The target is the CTCK domain of rat CCN family member 4.

Target sequence: CLAVYQPEEATNFTLAGCVSTRTYRPKYCGVCTDNRCCIPYKSKTISVDFQCPEGPGFSRQVLWINACFCNLSCR

Starting nanobody, numbered sequentially like the target: EVQLLESGGGEVQPGGSLRLSCAASGFTFSSYDMSWYRQAPGKQREWVSTIFSDGSTMYAESVKGRFTISRDNAKNTLYLQMSSLRAEDTAVYYCAKEPDLLRYRRPELTIYWGQGTLVTVKP

A model of the two together, with the target as the first chain:
């Protein structure tokens, strides 16, 4: 793929008024130069812990992408 | 595409009750976590409550025991039942669609917001 999007600095995930307890530099799939779709071929789900200002924390699954490739299917 | 339309706001006396509704369209409602936020005059928007796609709920400490968030996935509608209302609850209340953290394409950078509905608690 021509572009893989990733923040330059580690940053927090945010959800439901809460923020992740650690910072991350996640990767996302970009675009192809042809009609194919840029999709993940190496990825996993990680558990991200969130801390909340006025309540107990919680955990959510987040897609963690290691590599993307151009494929005919966008699903 | 994503459309969120709040209703049910109005004036109420302290100790009173109101039920807010949010009609959602343009996305698979049952798959997303949904929230209420509010903005009082001269203050920043603050989180009030969230109902997750699995049905679990969270509340800001200032509203625990007084507000109940719920959803009706068949009607694509989010609710906030407010009771024991106080003057400090006066605000514009916003329905919000939380981001999808399982997305592999560039994520939505902001929460999607409705237009808001005004709740005024008068002495």
């Amino acid at each position: 793929c021509l572009a893989v999007y990733q923040p330059e600095e580690a940053t927090n995930f945010t959800l439901a008024g809460c923020v992740s307890t650690r910072t991350y530099r996640p990767k996302y799939c970009g675009v192809c130069t042809d009609n194919r779709c840029c999709i993940p071929y190496k990825s996993k789900t990680i558990s991200v812990d969130f801390q909340c200002p006025e309540g107990p924390g919680f955990s959510r699954q987040v897609l963690w992408i290691n590599a993307c490739f151009c494929n005919l299917s966008c699903r | 595409e994503v459309q969120l339309l709040e209703s049910g706001g109005g004036e109420v006396q302290p100790g009173g009750s109101l039920r807010l509704s949010c009609a959602a369209s343009g996305f698979t409602f049952s798959s997303y976590d949904m929230s209420w936020y509010r903005q009082a005059p001269g203050k920043q928007r603050e989180w009030v409550s969230t109902i997750f796609s699995d049905g679990s709920t969270m509340y800001a400490e200032s509203v625990k025991g007084r507000f109940t968030i719920s959803r009706d996935n068949a009607k694509n509608t989010l609710y906030l039942q407010m009771s024991s209302l106080r003057a400090e609850d006066t605000a514009v209340y916003y329905c919000a669609k939380e981001p999808d953290l399982l997305r592999y394409r560039r994520p939505e950078l902001t929460i999607y917001w409705g237009q808001g509905t005004l709740v005024t608690v008068k002495p």

All complexes here were modeled, and the binding outcomes are predictions drawn from them, not measurements.

Round 1 tried Tyr104Leu in the binder's CDR3, and it was predicted to be harmless. The tyrosine had made a backbone-to-backbone hydrogen bond with target Cys29 and rested against Cys29, Ile39 and Pro40. Leucine only grazed target Tyr28, Leu63 and Ile65. Other contacts shifted too, with binder Pro99 meeting target Leu15, which may have offset the loss. The starting design remained the current lead.

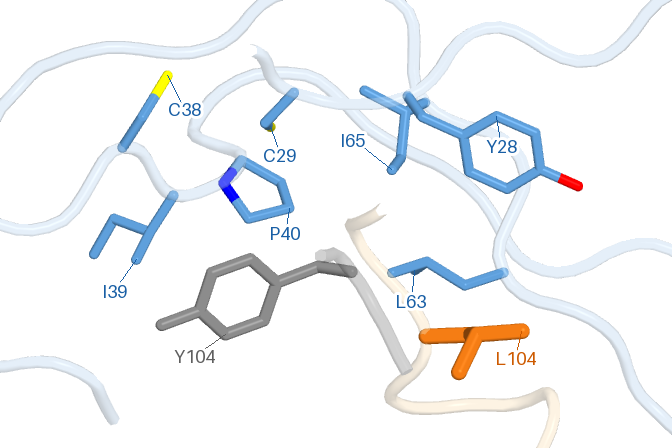
Tyr104Leu, with the old side chain in gray, the new one in orange, and target residues including Cys29, Ile39 and Pro40 in blue. Only one of the repeated predictions is pictured each time, with dashes for its possible hydrogen bonds; a bond that most other predictions lack is treated as absent in the text.

In round 2, Glu98Leu in CDR3 ranked worse. The glutamate had lain against target Leu15 and hydrogen bonded to the backbone of Ala16. Leucine's side chain cannot make that bond, a plausible cause, although the variant could not be placed reliably enough to check.

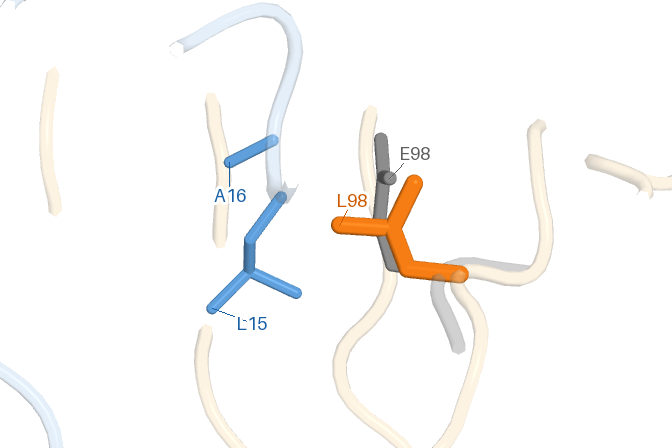
Glu98Leu beside target Leu15 and Ala16.

Met58Thr in CDR2, the round 3 substitution, left the ranking about where it was and was not kept. Methionine had contacted the ring of target Phe58. The pose with the shorter, more polar threonine was uncertain, so the fate of that contact was unknown.

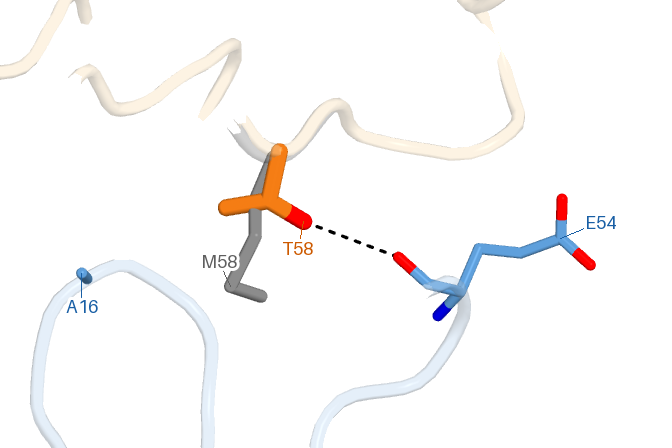
Met58Thr near target Ala16 and Glu54, with the old binder laid onto the new pose.

Round 4 tested Asp33Glu in CDR1, which was neither superior nor inferior by the score. Aspartate had only brushed target Leu15. Glutamate kept the charge and added reach, but gave no dependable model of its contacts, and the current lead stood.

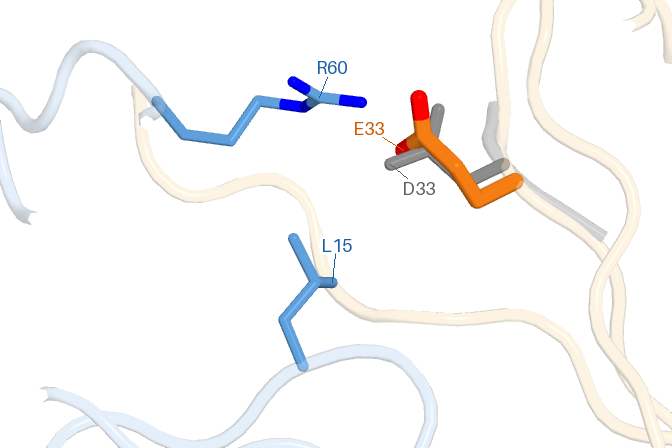
Asp33Glu with target Leu15 and Arg60.

Phe52Leu in CDR2 was predicted to impair binding in round 5. The phenylalanine had sat against target Ala16, Phe58 and Arg60. A smaller, nonaromatic side chain may cover that patch less well, though the variant's placement was too uncertain to show it.

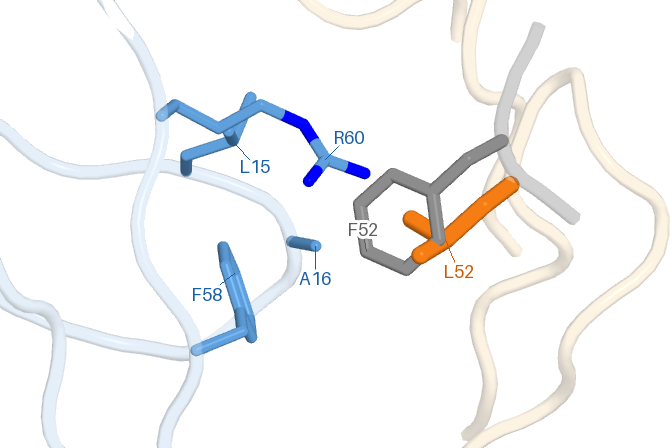
Phe52Leu among target Leu15, Ala16, Phe58 and Arg60.

Round 6 introduced Glu98Val, and this variant was predicted to bind more weakly. It had no trustworthy pose either. Two hydrophobic replacements of different sizes had now fallen short, suggesting that the glutamate's hydrogen bond to target Ala16 mattered more than extra nonpolar surface beside Leu15.

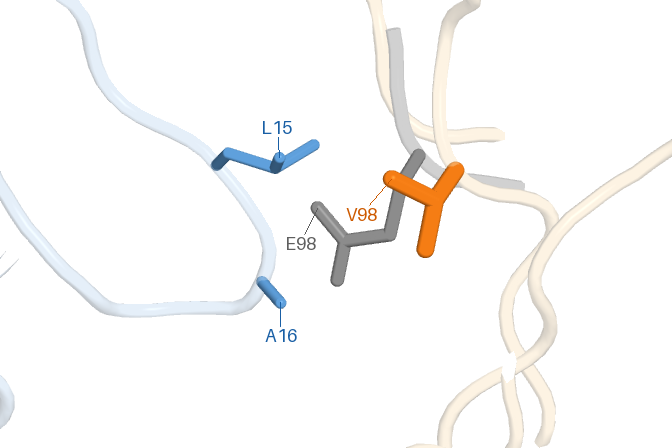
Glu98Val beside target Leu15 and Ala16.

In round 7, Arg103Gly in CDR3 ranked better and became the current lead. Arginine had made only glancing contact with target Tyr28 and Leu63, and glycine merely skimmed Leu63, so the contacts did not explain the gain. Removing a bulky, charged side chain or freeing the backbone may have helped the loop settle.

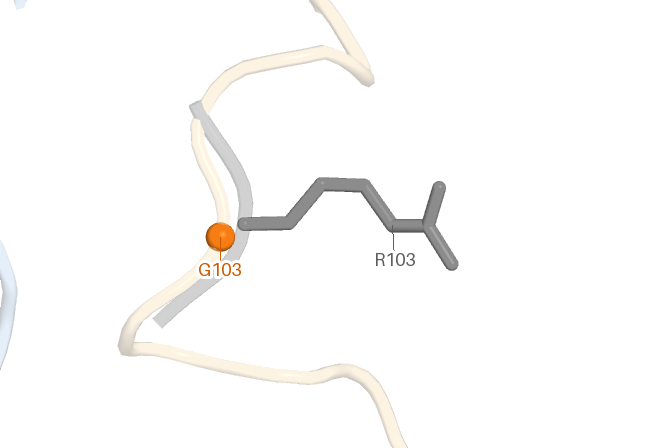
Arg103Gly, with no target residue close enough to be drawn.

Round 8 added Arg105Tyr in CDR3, which was predicted to improve binding. Where arginine had hardly reached target Cys29, tyrosine lay against it and hydrogen bonded to the backbone of target Cys38. Neighboring binder Tyr104 gave up its packing against Cys29. A flat ring tipped with a hydroxyl probably suited this spot by supplying both surface contact and a polar anchor. The substitution was carried forward with Arg103Gly.

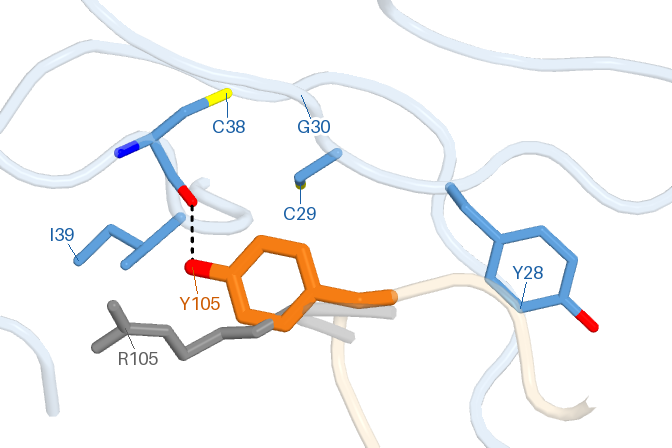
Arg105Tyr with target Tyr28, Cys29, Gly30, Cys38 and Ile39.

Round 9 combined Phe52Tyr with Glu98Leu, and the pair ranked far worse. In the current lead, binder Phe52 touched target Arg60, while binder Glu98 still engaged target Leu15 and Ala16. The variant could not be positioned with confidence. Glu98Leu had already been predicted to be harmful alone, so it likely contributed, but the effect of the added hydroxyl at position 52 could not be separated out.

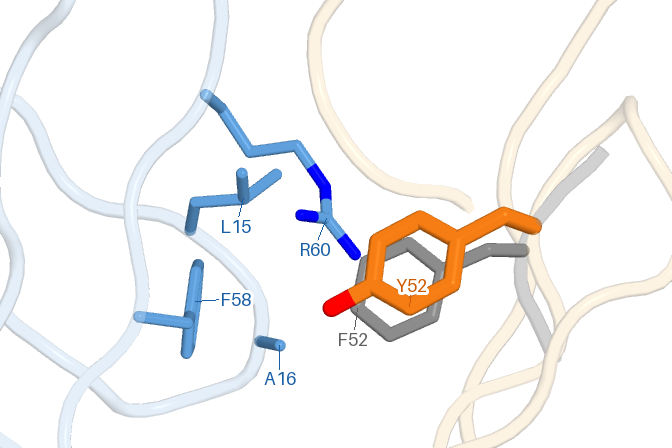
Phe52Tyr among target Leu15, Ala16, Phe58 and Arg60.

Asp33Glu returned in round 10, now on the updated lead, and was predicted to be harmless. This time the glutamate formed a salt bridge with target Arg60. However, binder Trp47 lost a hydrogen bond to the backbone of target Ala16, and binder Met58 came away from target Phe58. The gains and losses may have canceled, and the substitution was not adopted.

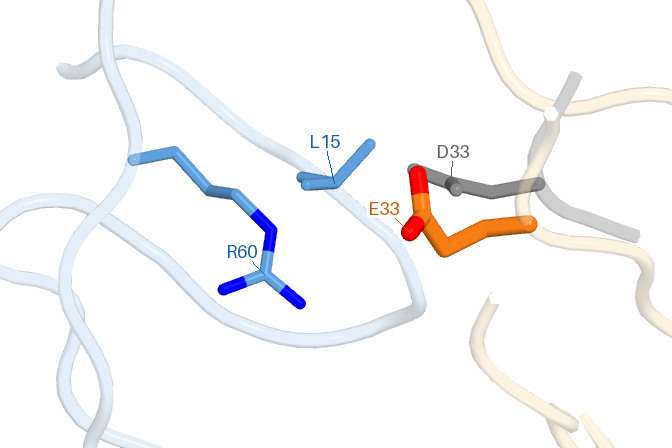
Asp33Glu shown with target Leu15 and Arg60.

In round 11, Arg106Asn in CDR3 was inferior by the score. Arginine had leaned on target Tyr5 and Tyr28. Asparagine kept Tyr28 but traded Tyr5 for a hydrogen bond to target Gln6, and binder Ser62 and Glu108 also gained hydrogen bonds. Those polar links apparently did not replace what a long side chain offered against the Tyr5 ring.

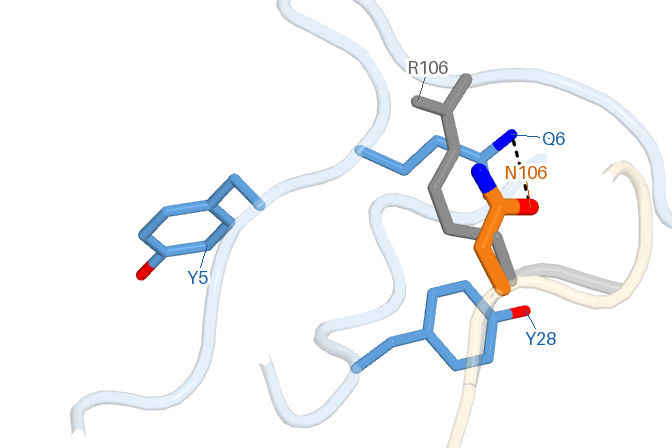
Arg106Asn with target Tyr5, Gln6 and Tyr28.

Round 12 paired Asp100Asn with Pro107Ser, both in CDR3, and the design was predicted to bind more tightly. Position 100 had no persistent target contact before or after, and serine lost the proline's contact with target Tyr28. Binder Arg106 also left Tyr28, and binder Trp47 lost its hydrogen bond to target Ala16, so the contacts offered no explanation. Removing a charge or relaxing the loop might have helped, but neither substitution was tested alone. Both entered the current lead.

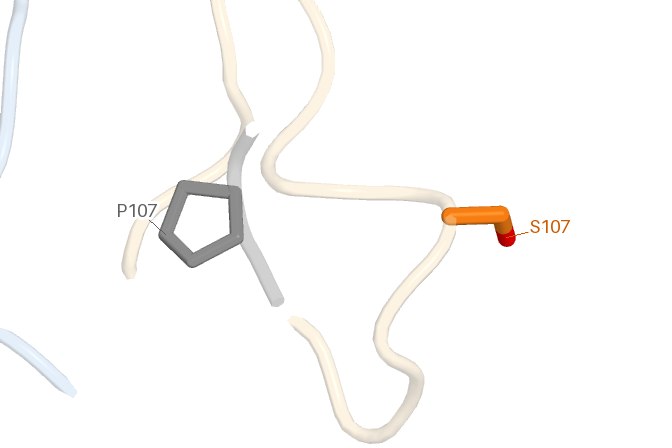
Pro107Ser, with the old binder laid onto the new pose and no target residue near enough to draw.

Met58Leu and Tyr104Arg came together in round 13 and were predicted to be harmful. Leucine preserved the contact with target Phe58. Arginine kept the backbone bond to target Cys29 and the packing against Ile39 and Pro40, but left Leu63 and hydrogen bonded to the backbones of target Cys74 and Arg75. Binder Phe52 also lost touch with target Ala16. Reduced nonpolar contact may have been the cost, though neither substitution could be blamed individually.

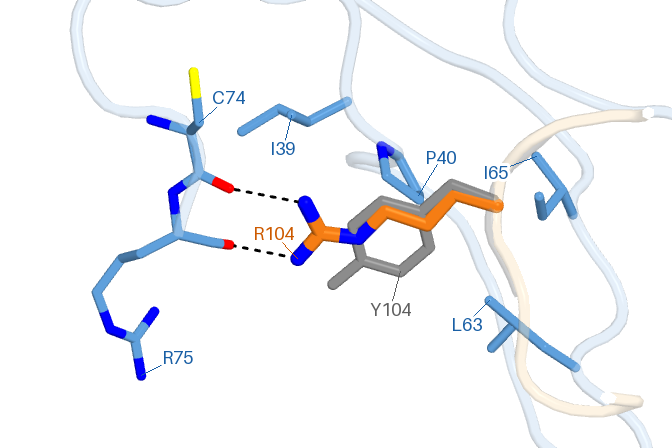
Tyr104Arg with target Ile39, Pro40, Leu63, Ile65, Cys74 and Arg75.

Round 14 tried Arg106Tyr, which ranked level with the current lead and was not retained. Tyrosine maintained the arginine's contact with target Tyr5 and added Tyr28. Elsewhere, binder Met58 parted from target Phe58, and binder Glu61 came near the like-charged target Glu54. Taken with the asparagine result, this suggested that reach mattered more than positive charge at position 106.

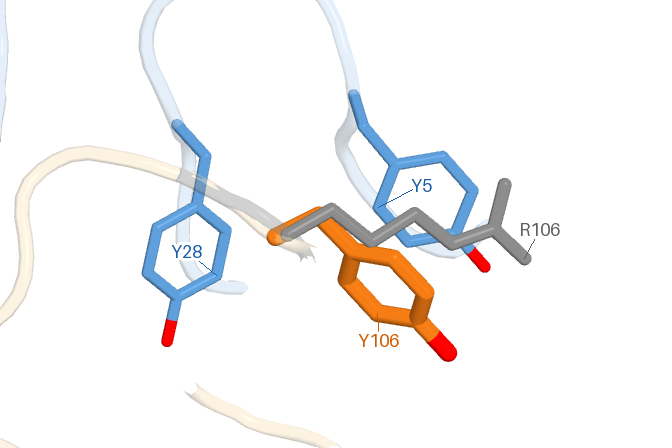
Arg106Tyr beside target Tyr5 and Tyr28.

In round 15, Tyr105Asp was far inferior by the score. Aspartate held no lasting contact with the target, giving up both the packing against Cys29 and the hydrogen bond to Cys38. Binder Glu98, Tyr104 and Arg106 also lost their respective contacts with target Leu15, Leu63 and Tyr5. A short carboxylate probably could not stand in for the ring and its hydroxyl, and the disturbance seemed to spread along CDR3.

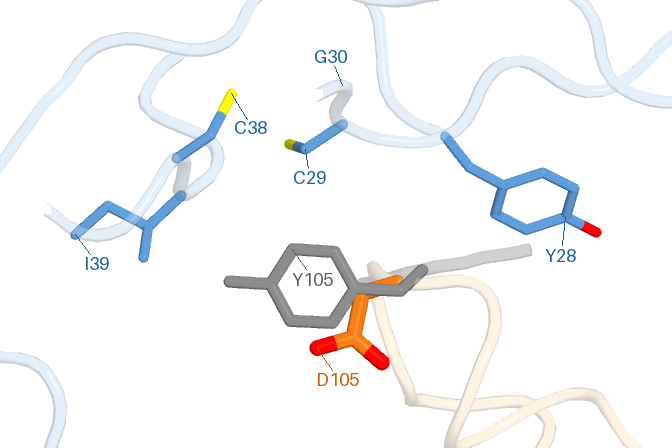
Tyr105Asp with target Tyr28, Cys29, Gly30, Cys38 and Ile39.

The best design overall was the lead from round 12, carrying Asp100Asn, Arg103Gly, Arg105Tyr and Pro107Ser. It ranked far better than the starting nanobody, and its interface was modeled with confidence.

Final sequence: EVQLLESGGGEVQPGGSLRLSCAASGFTFSSYDMSWYRQAPGKQREWVSTIFSDGSTMYAESVKGRFTISRDNAKNTLYLQMSSLRAEDTAVYYCAKEPNLLGYYRSELTIYWGQGTLVTVKP

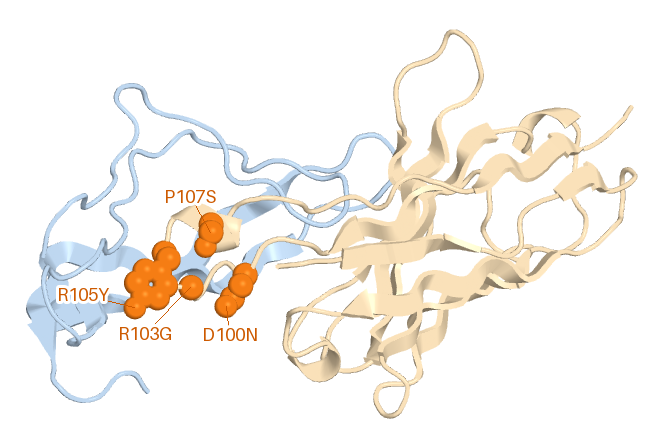
The whole final complex, with the target in pale blue, the binder in pale orange, and side chains that differ from the start as orange spheres.

Against this target, the predictions favor a CDR3 that combines nonpolar packing with hydrogen bonds to the target's backbone. The clearest preferences were for tyrosine at binder position 105, against target Cys29 and Cys38, and glutamate at 98, against target Leu15 and Ala16. Binder Leu101 and Leu102, which were never varied, covered the target strand around Val62 and Leu63. Binder Tyr104 lay on target Ile39 and Pro40, although leucine was tolerated there in the starting design.

Outside CDR3, binder Trp47, Thr50 and Phe52 gathered around target Ala16, with phenylalanine preferred to leucine at 52, while positions 33 and 58 were more forgiving. The predictions also favor glycine over arginine at 103, Asn100 and Ser107 as a pair, and a side chain at 106 large enough to reach target Tyr5. They argue against aliphatic replacements at 98, aspartate at 105 and asparagine at 106, and against assuming that a new salt bridge or hydrogen bond will help when existing packing is lost along with it.